Interviewer: The target is a peptidase A2 domain-containing protein from Chloroflexota, with this sequence: MGLIVKSLAFYGIKGTGKCEVLLDTGASTSFIRQDVAERLGEVRPTPVPLRFRLGNNTVMEADKTVDLMVEINGHKVWHYFLAVPELPYEVILGADFFQKWKIKLDPATEEFIIDEKALEILLA

The starting binder is a nanobody, numbered sequentially along its chain rather than by an antibody scheme: EVQLVESGGGLVQPGRSLTLSCAASGFIFSDAIMGWYRQAPGKQRELVAAIYHDLESYADSVKGRFTISRDNAKNSIYLQMNSLRPEDTALYYCAAYIFSLNTQYWGQGTQVTVSS

Computed backbone of the complex, before any changes:
């Protein structure tokens, strides 16, 4: 199975921009590269560093977070990202994002599947 | 209202084990970094272990001996403490950092005493 990478618009208090996003439903958590986070939003520390491993067994550490909106098929939704110094993509969207907003990813078409009514309720 | 209720502390001999539990309520459990901190008399409160989703972090002094875990169905975290040493003696606090509130909340603490 190949990697699913999309260019998606992000909105933060400092700015907006398109980012290269890895869509990784196998990751439990969402990440953003720190330079991108600093450009787009207000980066703040987590109370503790969190250790994680991306698919190459390298242990990394995240101690910063940012809150951003991301646009999915015309819908702007917010999410918390762990900001990390080095990341192979600008953003990784993990299962936490897809579960929170009830957005699915069709692996065959690489398209988002959105329950519009459920999303309207979550955004209200 | 956010509530964190610790249990499982006690007096144990060196080398023995204890399991601490913390039941959480009043927030979306998956949206928090959960953790255990401890404070010995005359010392500052220090991180012991933290968990967010499947991400874990440990203080160097407990790595390999303590294990944090979570049960989302019970809105609970646990601290398995093995090979306890007298220096592990402290009041242990459950903590929750809630992203949406940008605030850390604390439980009342449960005492662990490791003595011969």
């Amino acid at each position: 199975m190949g990697l699913i990478v999309k260019s998606l618009a992000f909105y933060g208090i400092k700015g907006t921009g398109k980012c290269e996003v890895l869509l990784d439903t196998g990751a439990s958590t969402s990440f953003i590269r720190q330079d991108v986070a600093e450009r787009l939003g207000e980066v703040r520390p987590t109370p503790v560093p969190l250790r994680f491993r991306l698919g190459n067994n390298t242990v990394m550490e995240a101690d910063k977070t940012v809150d951003l909106m991301v646009e999915i098929n015309g819908h702007k939704v917010w999410h918390y990202f762990l900001a990390v110094p080095e990341l192979p993509y600008e953003v990784i969207l993990g299962a936490d994002f897809f579960q929170k907003w009830k957005i699915k990813l069709d692996p065959a078409t690489e398209e988002f599947i959105i329950d519009e009514k459920a999303l309207e309720i979550l955004l209200a | 209202e956010v509530q964190l209720v610790e249990s499982g502390g006690g007096l144990v001999q060196p080398g023995r084990s204890l399991t601490l539990s913390c039941a959480a309520s009043g927030f979306i459990f998956s949206d928090a970094i959960m953790g255990w901190y401890r404070q010995a008399p005359g010392k500052q409160r220090e991180l012991v272990a933290a968990i967010y989703h499947d991400l874990e972090s440990y203080a160097d002094s407990v790595k390999g001996r303590f294990t944090i875990s979570r049960d989302n169905a019970k809105n609970s975290i646990y601290l398995q403490m093995n090979s306890l040493r007298p220096e592990d003696t402290a009041l242990y606090y459950c903590a929750a950092y809630i992203f949406s509130l940008n605030t850390q909340y604390w439980g009342q603490g449960t005492q662990v005493t490791v003595s011969s």

Where do the two meet?

Designer: The site spans the target's loop residues S28, T29 and R44 through P49, strand residues including L50, F52, Y80 and L82, and helical D96 and K100. The binder reaches it mainly through its CDR2 and CDR3 loops, with help from CDR1 and the framework. All the structures and binding effects here, however plausible, are computed and not measured.

Interviewer: What happens with N102G, in the binder's CDR3?

Designer: Predicted affinity is about the same, so the starting design remains the current lead. The asparagine lies against target R44 and hydrogen-bonds to it, while glycine makes no lasting contact. That interaction appears to be dispensable.

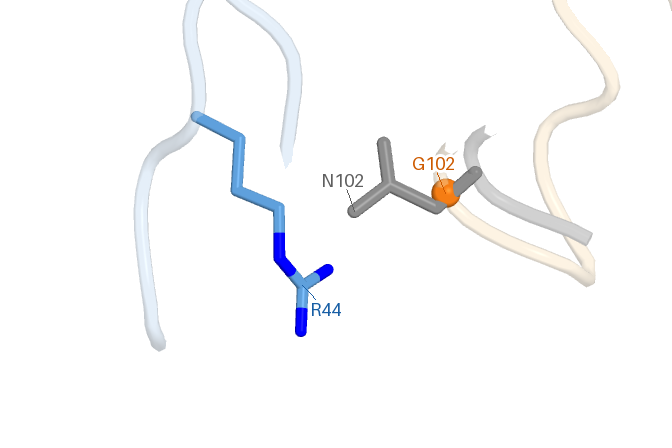
Binder substitution N102G beside target R44, with the old side chain in gray, the new residue in orange and the target in blue. Each close-up shows one of several predicted models, with close polar atoms joined by dashes; some don't hold up in repeat predictions, and the text doesn't count them.

Interviewer: And T103V, next door?

Designer: The calculation has no real preference, and threonine stays. Neither side chain keeps in touch with the target, so exchanging a hydroxyl for a methyl presumably matters little to the interface.

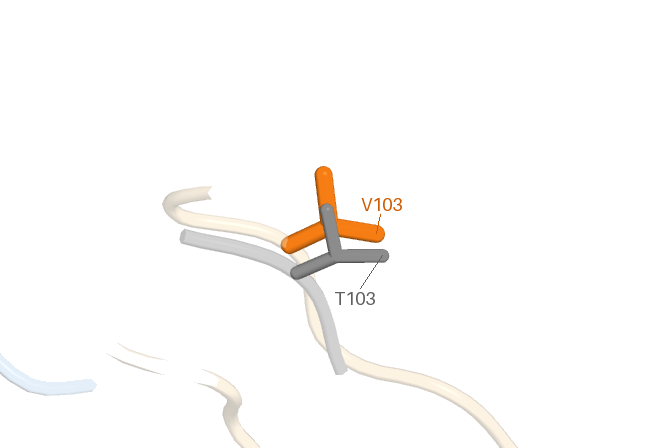
Binder substitution T103V, with no target residue near enough to be drawn.

Interviewer: How does F99M fare in the same loop?

Designer: It is favored by the calculation and becomes the current lead. Phenylalanine rests against target T65 and Y80, with a backbone hydrogen bond to target R44. In this candidate, methionine keeps only the Y80 contact. A flexible chain may fit more comfortably than a rigid ring, but the contacts alone don't explain the gain.

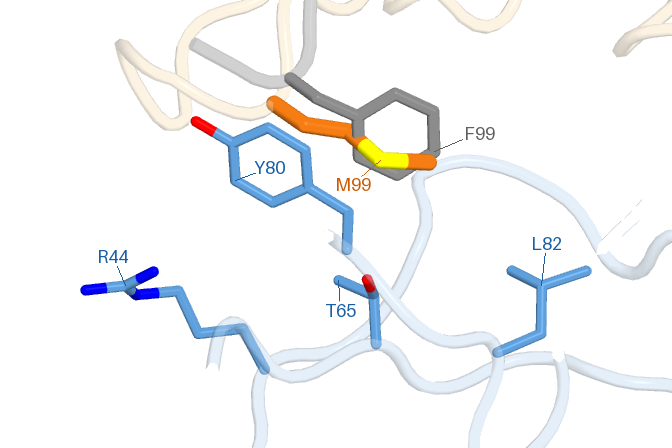
Binder substitution F99M with target R44, T65, Y80 and L82.

Interviewer: What about D31L, in CDR1?

Designer: Predicted affinity is lower, so aspartate is retained. In the current lead it touches target Y80 and forms a salt bridge with target K100. Leucine trades both for contact with target W78, and that hydrophobic contact probably cannot make up for the lost charge pairing.

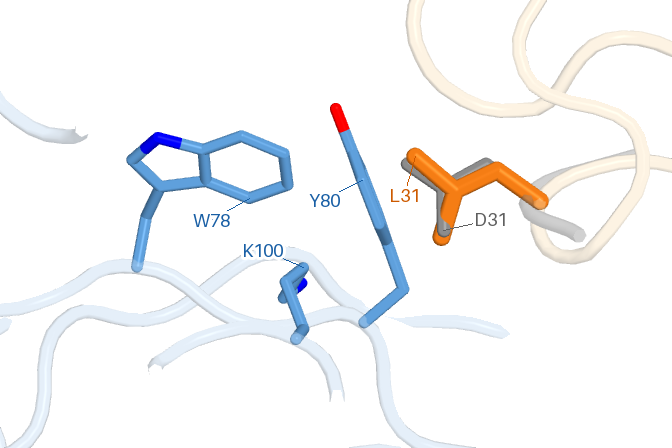
Binder substitution D31L with target W78, Y80 and K100.

Interviewer: In CDR2, D54N turns an acid into an amide. With what result?

Designer: The calculation disfavors it, and it is dropped. Asparagine still hydrogen-bonds to target S28, but the surroundings change. Binder H53 loses its hydrogen bonds to target S28 and T29, and binder Y52 loses touch with T29. Binder L55 and M99 gain contact with target T29 and T65, respectively, which apparently does not offset the disturbance.

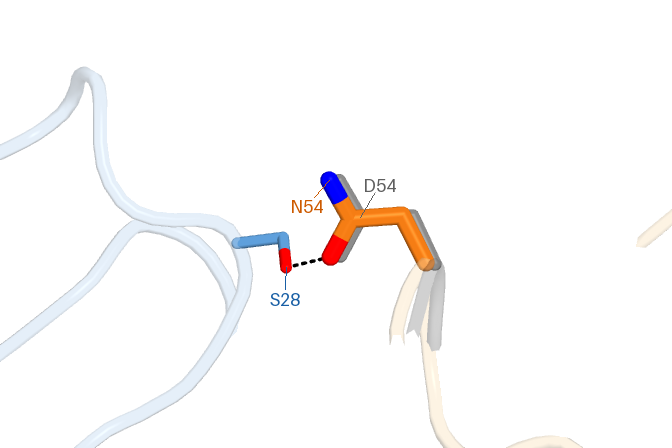
Binder substitution D54N beside target S28.

Interviewer: Back in CDR3, what does N102H do?

Designer: Predicted affinity is higher, and the current lead is now F99M/N102H. With M99 in place, the asparagine only leans on target R44. Histidine both contacts and hydrogen-bonds to target R44 and D67. Its ring can donate and accept hydrogen bonds, which plausibly suits neighboring basic and acidic residues. Since glycine matched asparagine earlier, the position seems to have been underused.

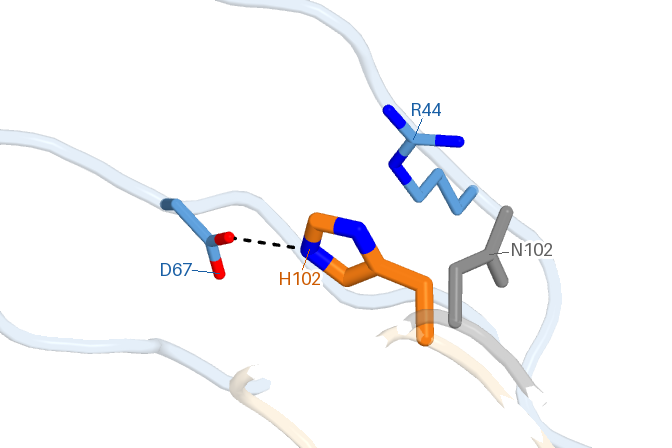
Binder substitution N102H with target R44 and D67.

Interviewer: How does H53Y, in CDR2, compare?

Designer: It comes out about level in the calculation, so histidine stays. Histidine hydrogen-bonds to target T29 and the backbone of target S28, and sits against target D96. Tyrosine touches the same residues without those bonds, while a backbone hydrogen bond appears between binder E56 and target R51. The gains and losses may cancel.

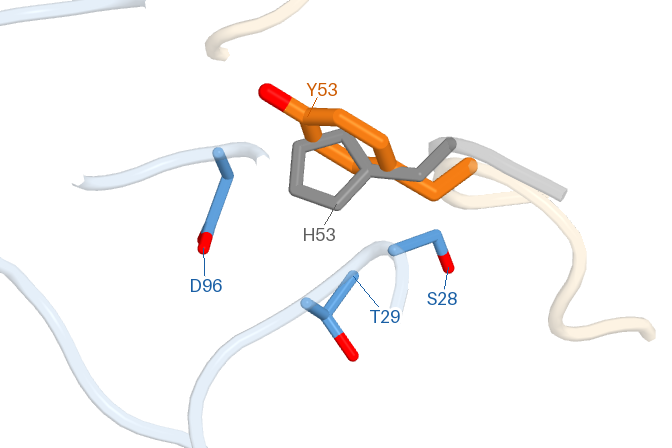
Binder substitution H53Y with target S28, T29 and D96.

Interviewer: And removing the neighboring hydroxyl, with Y52F?

Designer: Predicted affinity hardly moves, and tyrosine is kept. Either ring lies against target T29, L50 and L82, and phenylalanine also reaches target Y80. Binder L55 now meets target F31, and the backbone bond from binder E56 to target R51 appears again, with no net benefit. The hydroxyl seems unnecessary here.

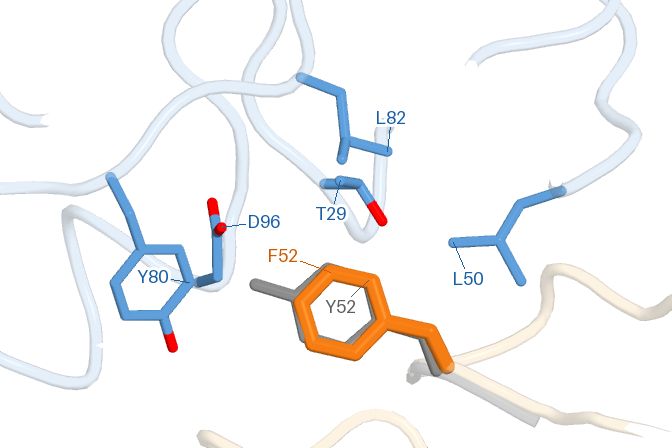
Binder substitution Y52F with target T29, L50, Y80, L82 and D96.

Interviewer: What comes of L55I, also in CDR2?

Designer: The calculation rates the two about equally, leaving leucine in place. Isoleucine preserves the contacts with target L50 and F52 and adds target T29. This hydrophobic patch appears to accept either branching pattern.

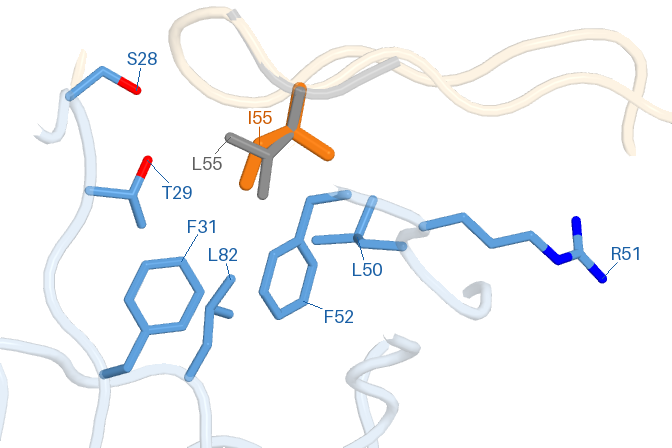
Binder substitution L55I among target residues including T29, L50 and F52.

Interviewer: Suppose position 102 becomes hydrophobic, with H102I?

Designer: Predicted affinity is essentially unchanged, and the current lead keeps histidine. Isoleucine rests against target R44 but has no hydrogen bonds to it and loses target D67 entirely. That qualifies the earlier explanation, since histidine's hydrogen bonds do not look essential. Suitable bulk against R44 might be what these two side chains share.

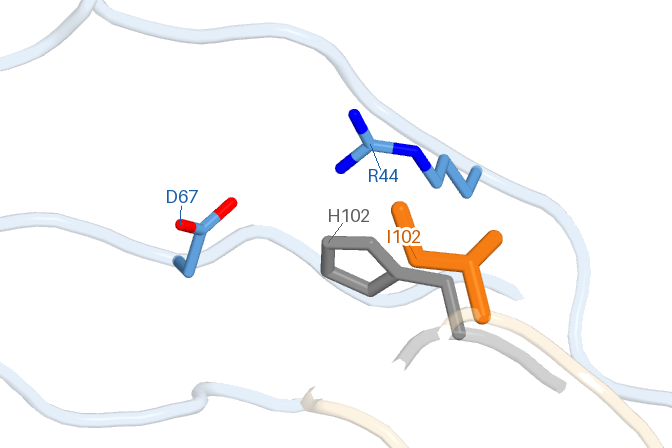
Binder substitution H102I with target R44 and D67.

Interviewer: What is the prediction for H53E?

Designer: It is strongly disfavored by the calculation and is set aside. Glutamate gives up histidine's hydrogen bonds to target S28 and T29 and puts a negative charge close to target D96. Binder A50 gains contact with target V48, to little avail. Tyrosine lost the same bonds without a net penalty, so charge repulsion is the likelier cause.

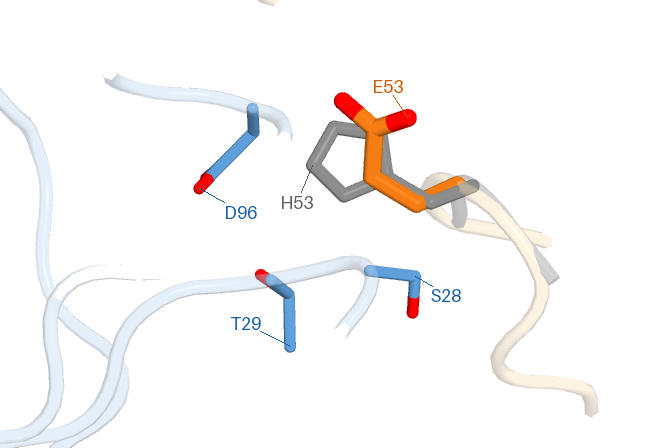
Binder substitution H53E with target S28, T29 and D96.

Interviewer: And A50M, at the start of CDR2?

Designer: Predicted affinity is far lower, so alanine stays. It only grazes target V48 and L50, whereas methionine meets target W78 in a shifted binding pose. Binder I33 loses target L50, binder Y52 loses target T29, and binder H53 loses its bond to the target's S28 backbone. The original pose probably has no room for the longer chain.

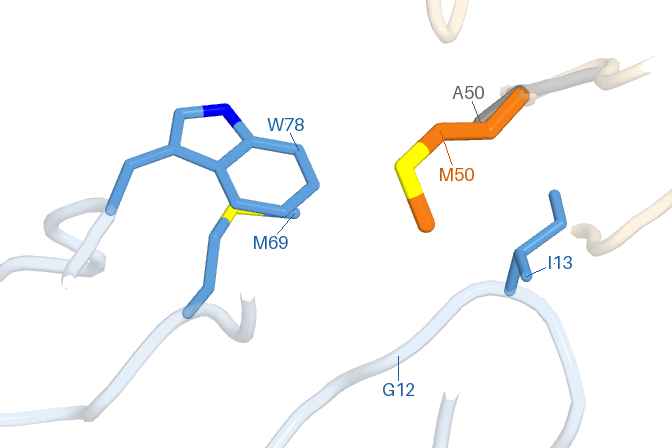
Binder substitution A50M, with the old binder laid onto the new pose, near target G12, I13, M69 and W78.

Interviewer: Returning to CDR1, how does D31E do?

Designer: The calculation favors it, making D31E/F99M/N102H the current lead. In the preceding lead, aspartate touches target Y80 but no longer shows the salt bridge to target K100. Glutamate keeps Y80, lies along K100 and forms that bridge. Its extra methylene probably lets the charges pair more easily.

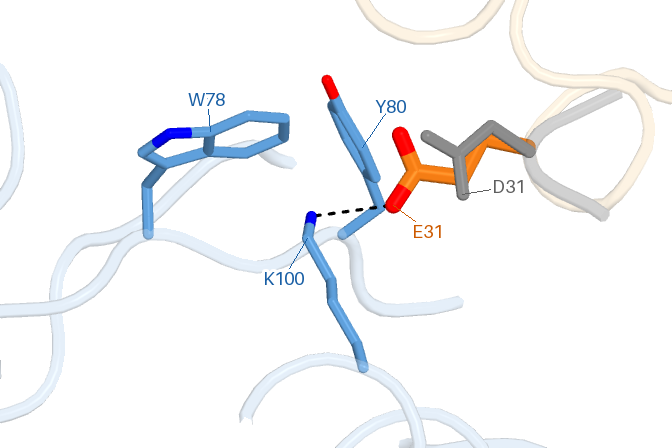
Binder substitution D31E with target W78, Y80 and K100.

Interviewer: What about S57A, in CDR2?

Designer: There is little change in predicted affinity, and serine is retained. Its hydrogen bond to the backbone of target P49 disappears, leaving alanine just brushing target V48, P49 and L50. Binder L55 gains target L82, while binder Y52 loses target T29 and binder H53 loses its hydrogen bonds. Those same losses accompanied D54N, so they may not fully explain that candidate's decline.

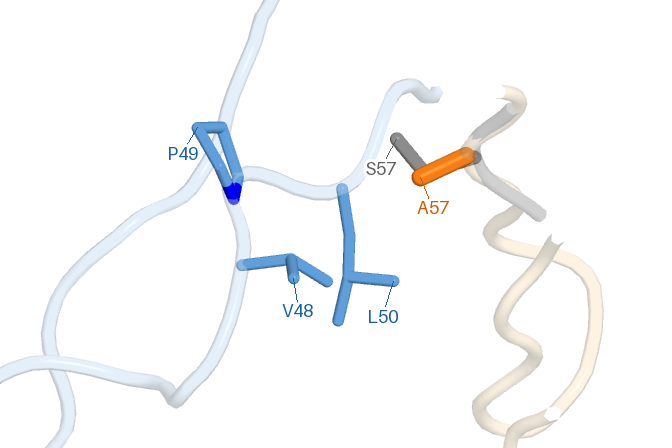
Binder substitution S57A with target V48, P49 and L50.

Interviewer: S100F puts a ring into CDR3. How does that compare?

Designer: It is neither favored nor disfavored by the calculation, so serine stays. The backbone hydrogen bond with target Y80 gives way to a glancing contact, and binder L55 picks up target F31. The added ring seems to find little surface to cover.

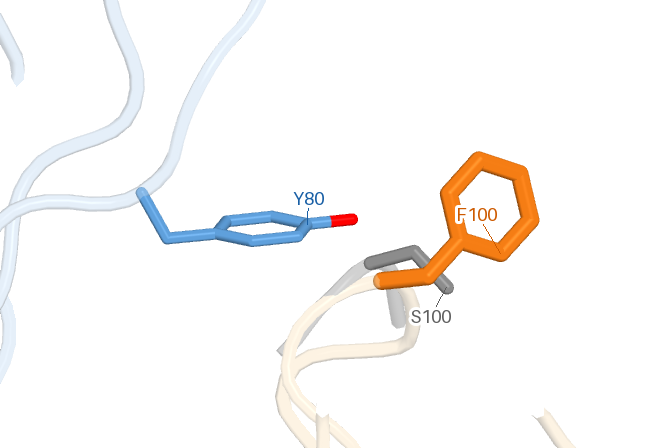
Binder substitution S100F beside target Y80.

Interviewer: What does a positive charge at 53 do, with H53R?

Designer: Predicted affinity is lower, and histidine remains. Arginine forms a salt bridge with target D96 but loses contact with target S28 and T29. Taken with tyrosine and glutamate, this suggests that the position suits a ring seated against that target loop, and that a complementary charge is no substitute.

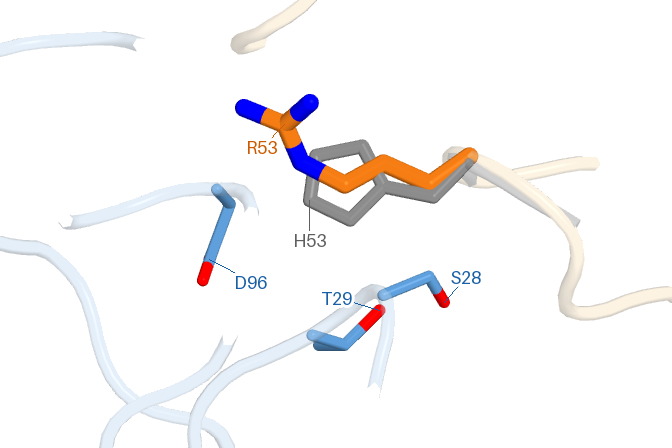
Binder substitution H53R with target S28, T29 and D96.

Interviewer: And E31N, in CDR1?

Designer: This candidate is disfavored by the calculation, so glutamate is kept. The shorter, neutral asparagine only skims target Y80, and both the contact and the salt bridge with target K100 are gone. As with leucine, losing the negative charge is the likely cost.

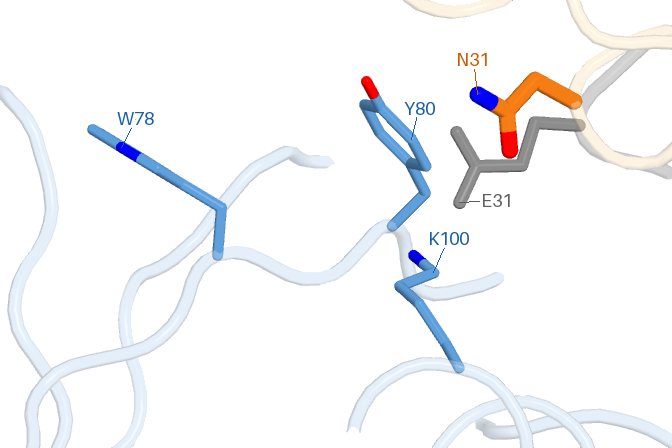
Binder substitution E31N with target W78, Y80 and K100.

Interviewer: How does L55M fare in CDR2?

Designer: Predicted affinity is lower than for the current lead, which keeps leucine. Methionine retains target L50 and F52 and extends to target T29 and L82. Meanwhile binder H53 loses its hydrogen bonds to target S28 and T29 and, unlike in S57A, its contact with target D96. The longer chain may gain its contacts by unseating that histidine.

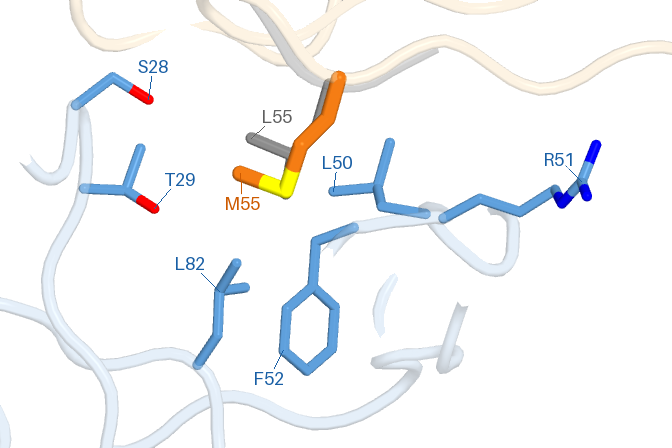
Binder substitution L55M with target S28, T29, L50, R51, F52 and L82.

Interviewer: Which candidate ranks best overall?

Designer: D31E/F99M/N102H, whose predicted affinity is far higher than the starting design's and whose interface is modelled with confidence. Its sequence is: EVQLVESGGGLVQPGRSLTLSCAASGFIFSEAIMGWYRQAPGKQRELVAAIYHDLESYADSVKGRFTISRDNAKNSIYLQMNSLRPEDTALYYCAAYIMSLHTQYWGQGTQVTVSS

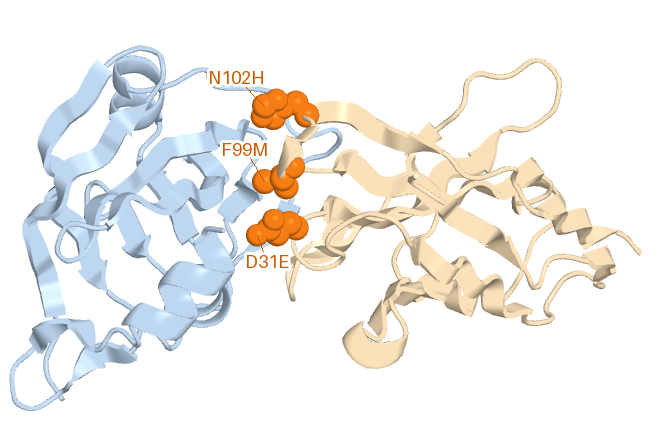
The final complex, with the target in pale blue, the binder in pale orange and the side chains of D31E/F99M/N102H as orange spheres.

Interviewer: So what does this target want from a binder?

Designer: The predictions favor an acid at binder position 31 long enough to pair readily with target K100, and methionine over phenylalanine at 99, where it meets target T65 and Y80 in the final model. At 102 they favor histidine against target R44 and D67, though isoleucine does about as well.

In the binder's CDR2, the favored design has an aromatic ring at 52 over target T29, L50 and L82, another ring at 53 beside target S28 and T29, and aspartate at 54. Leucine or isoleucine at 55 covers target L50 and F52. Binder I33, L47, Y97 and Q104 line the target's stretch from T46 to L50, though no substitution tests them, and binder positions 57, 100 and 103 tolerate the changes tried.

The predictions argue against replacing the binder's acids at 31 or 54 with neutral residues, and against arginine at 53 or methionine at 55. They argue most strongly against a negative charge at 53, next to target D96, and a long side chain in place of the binder's small A50.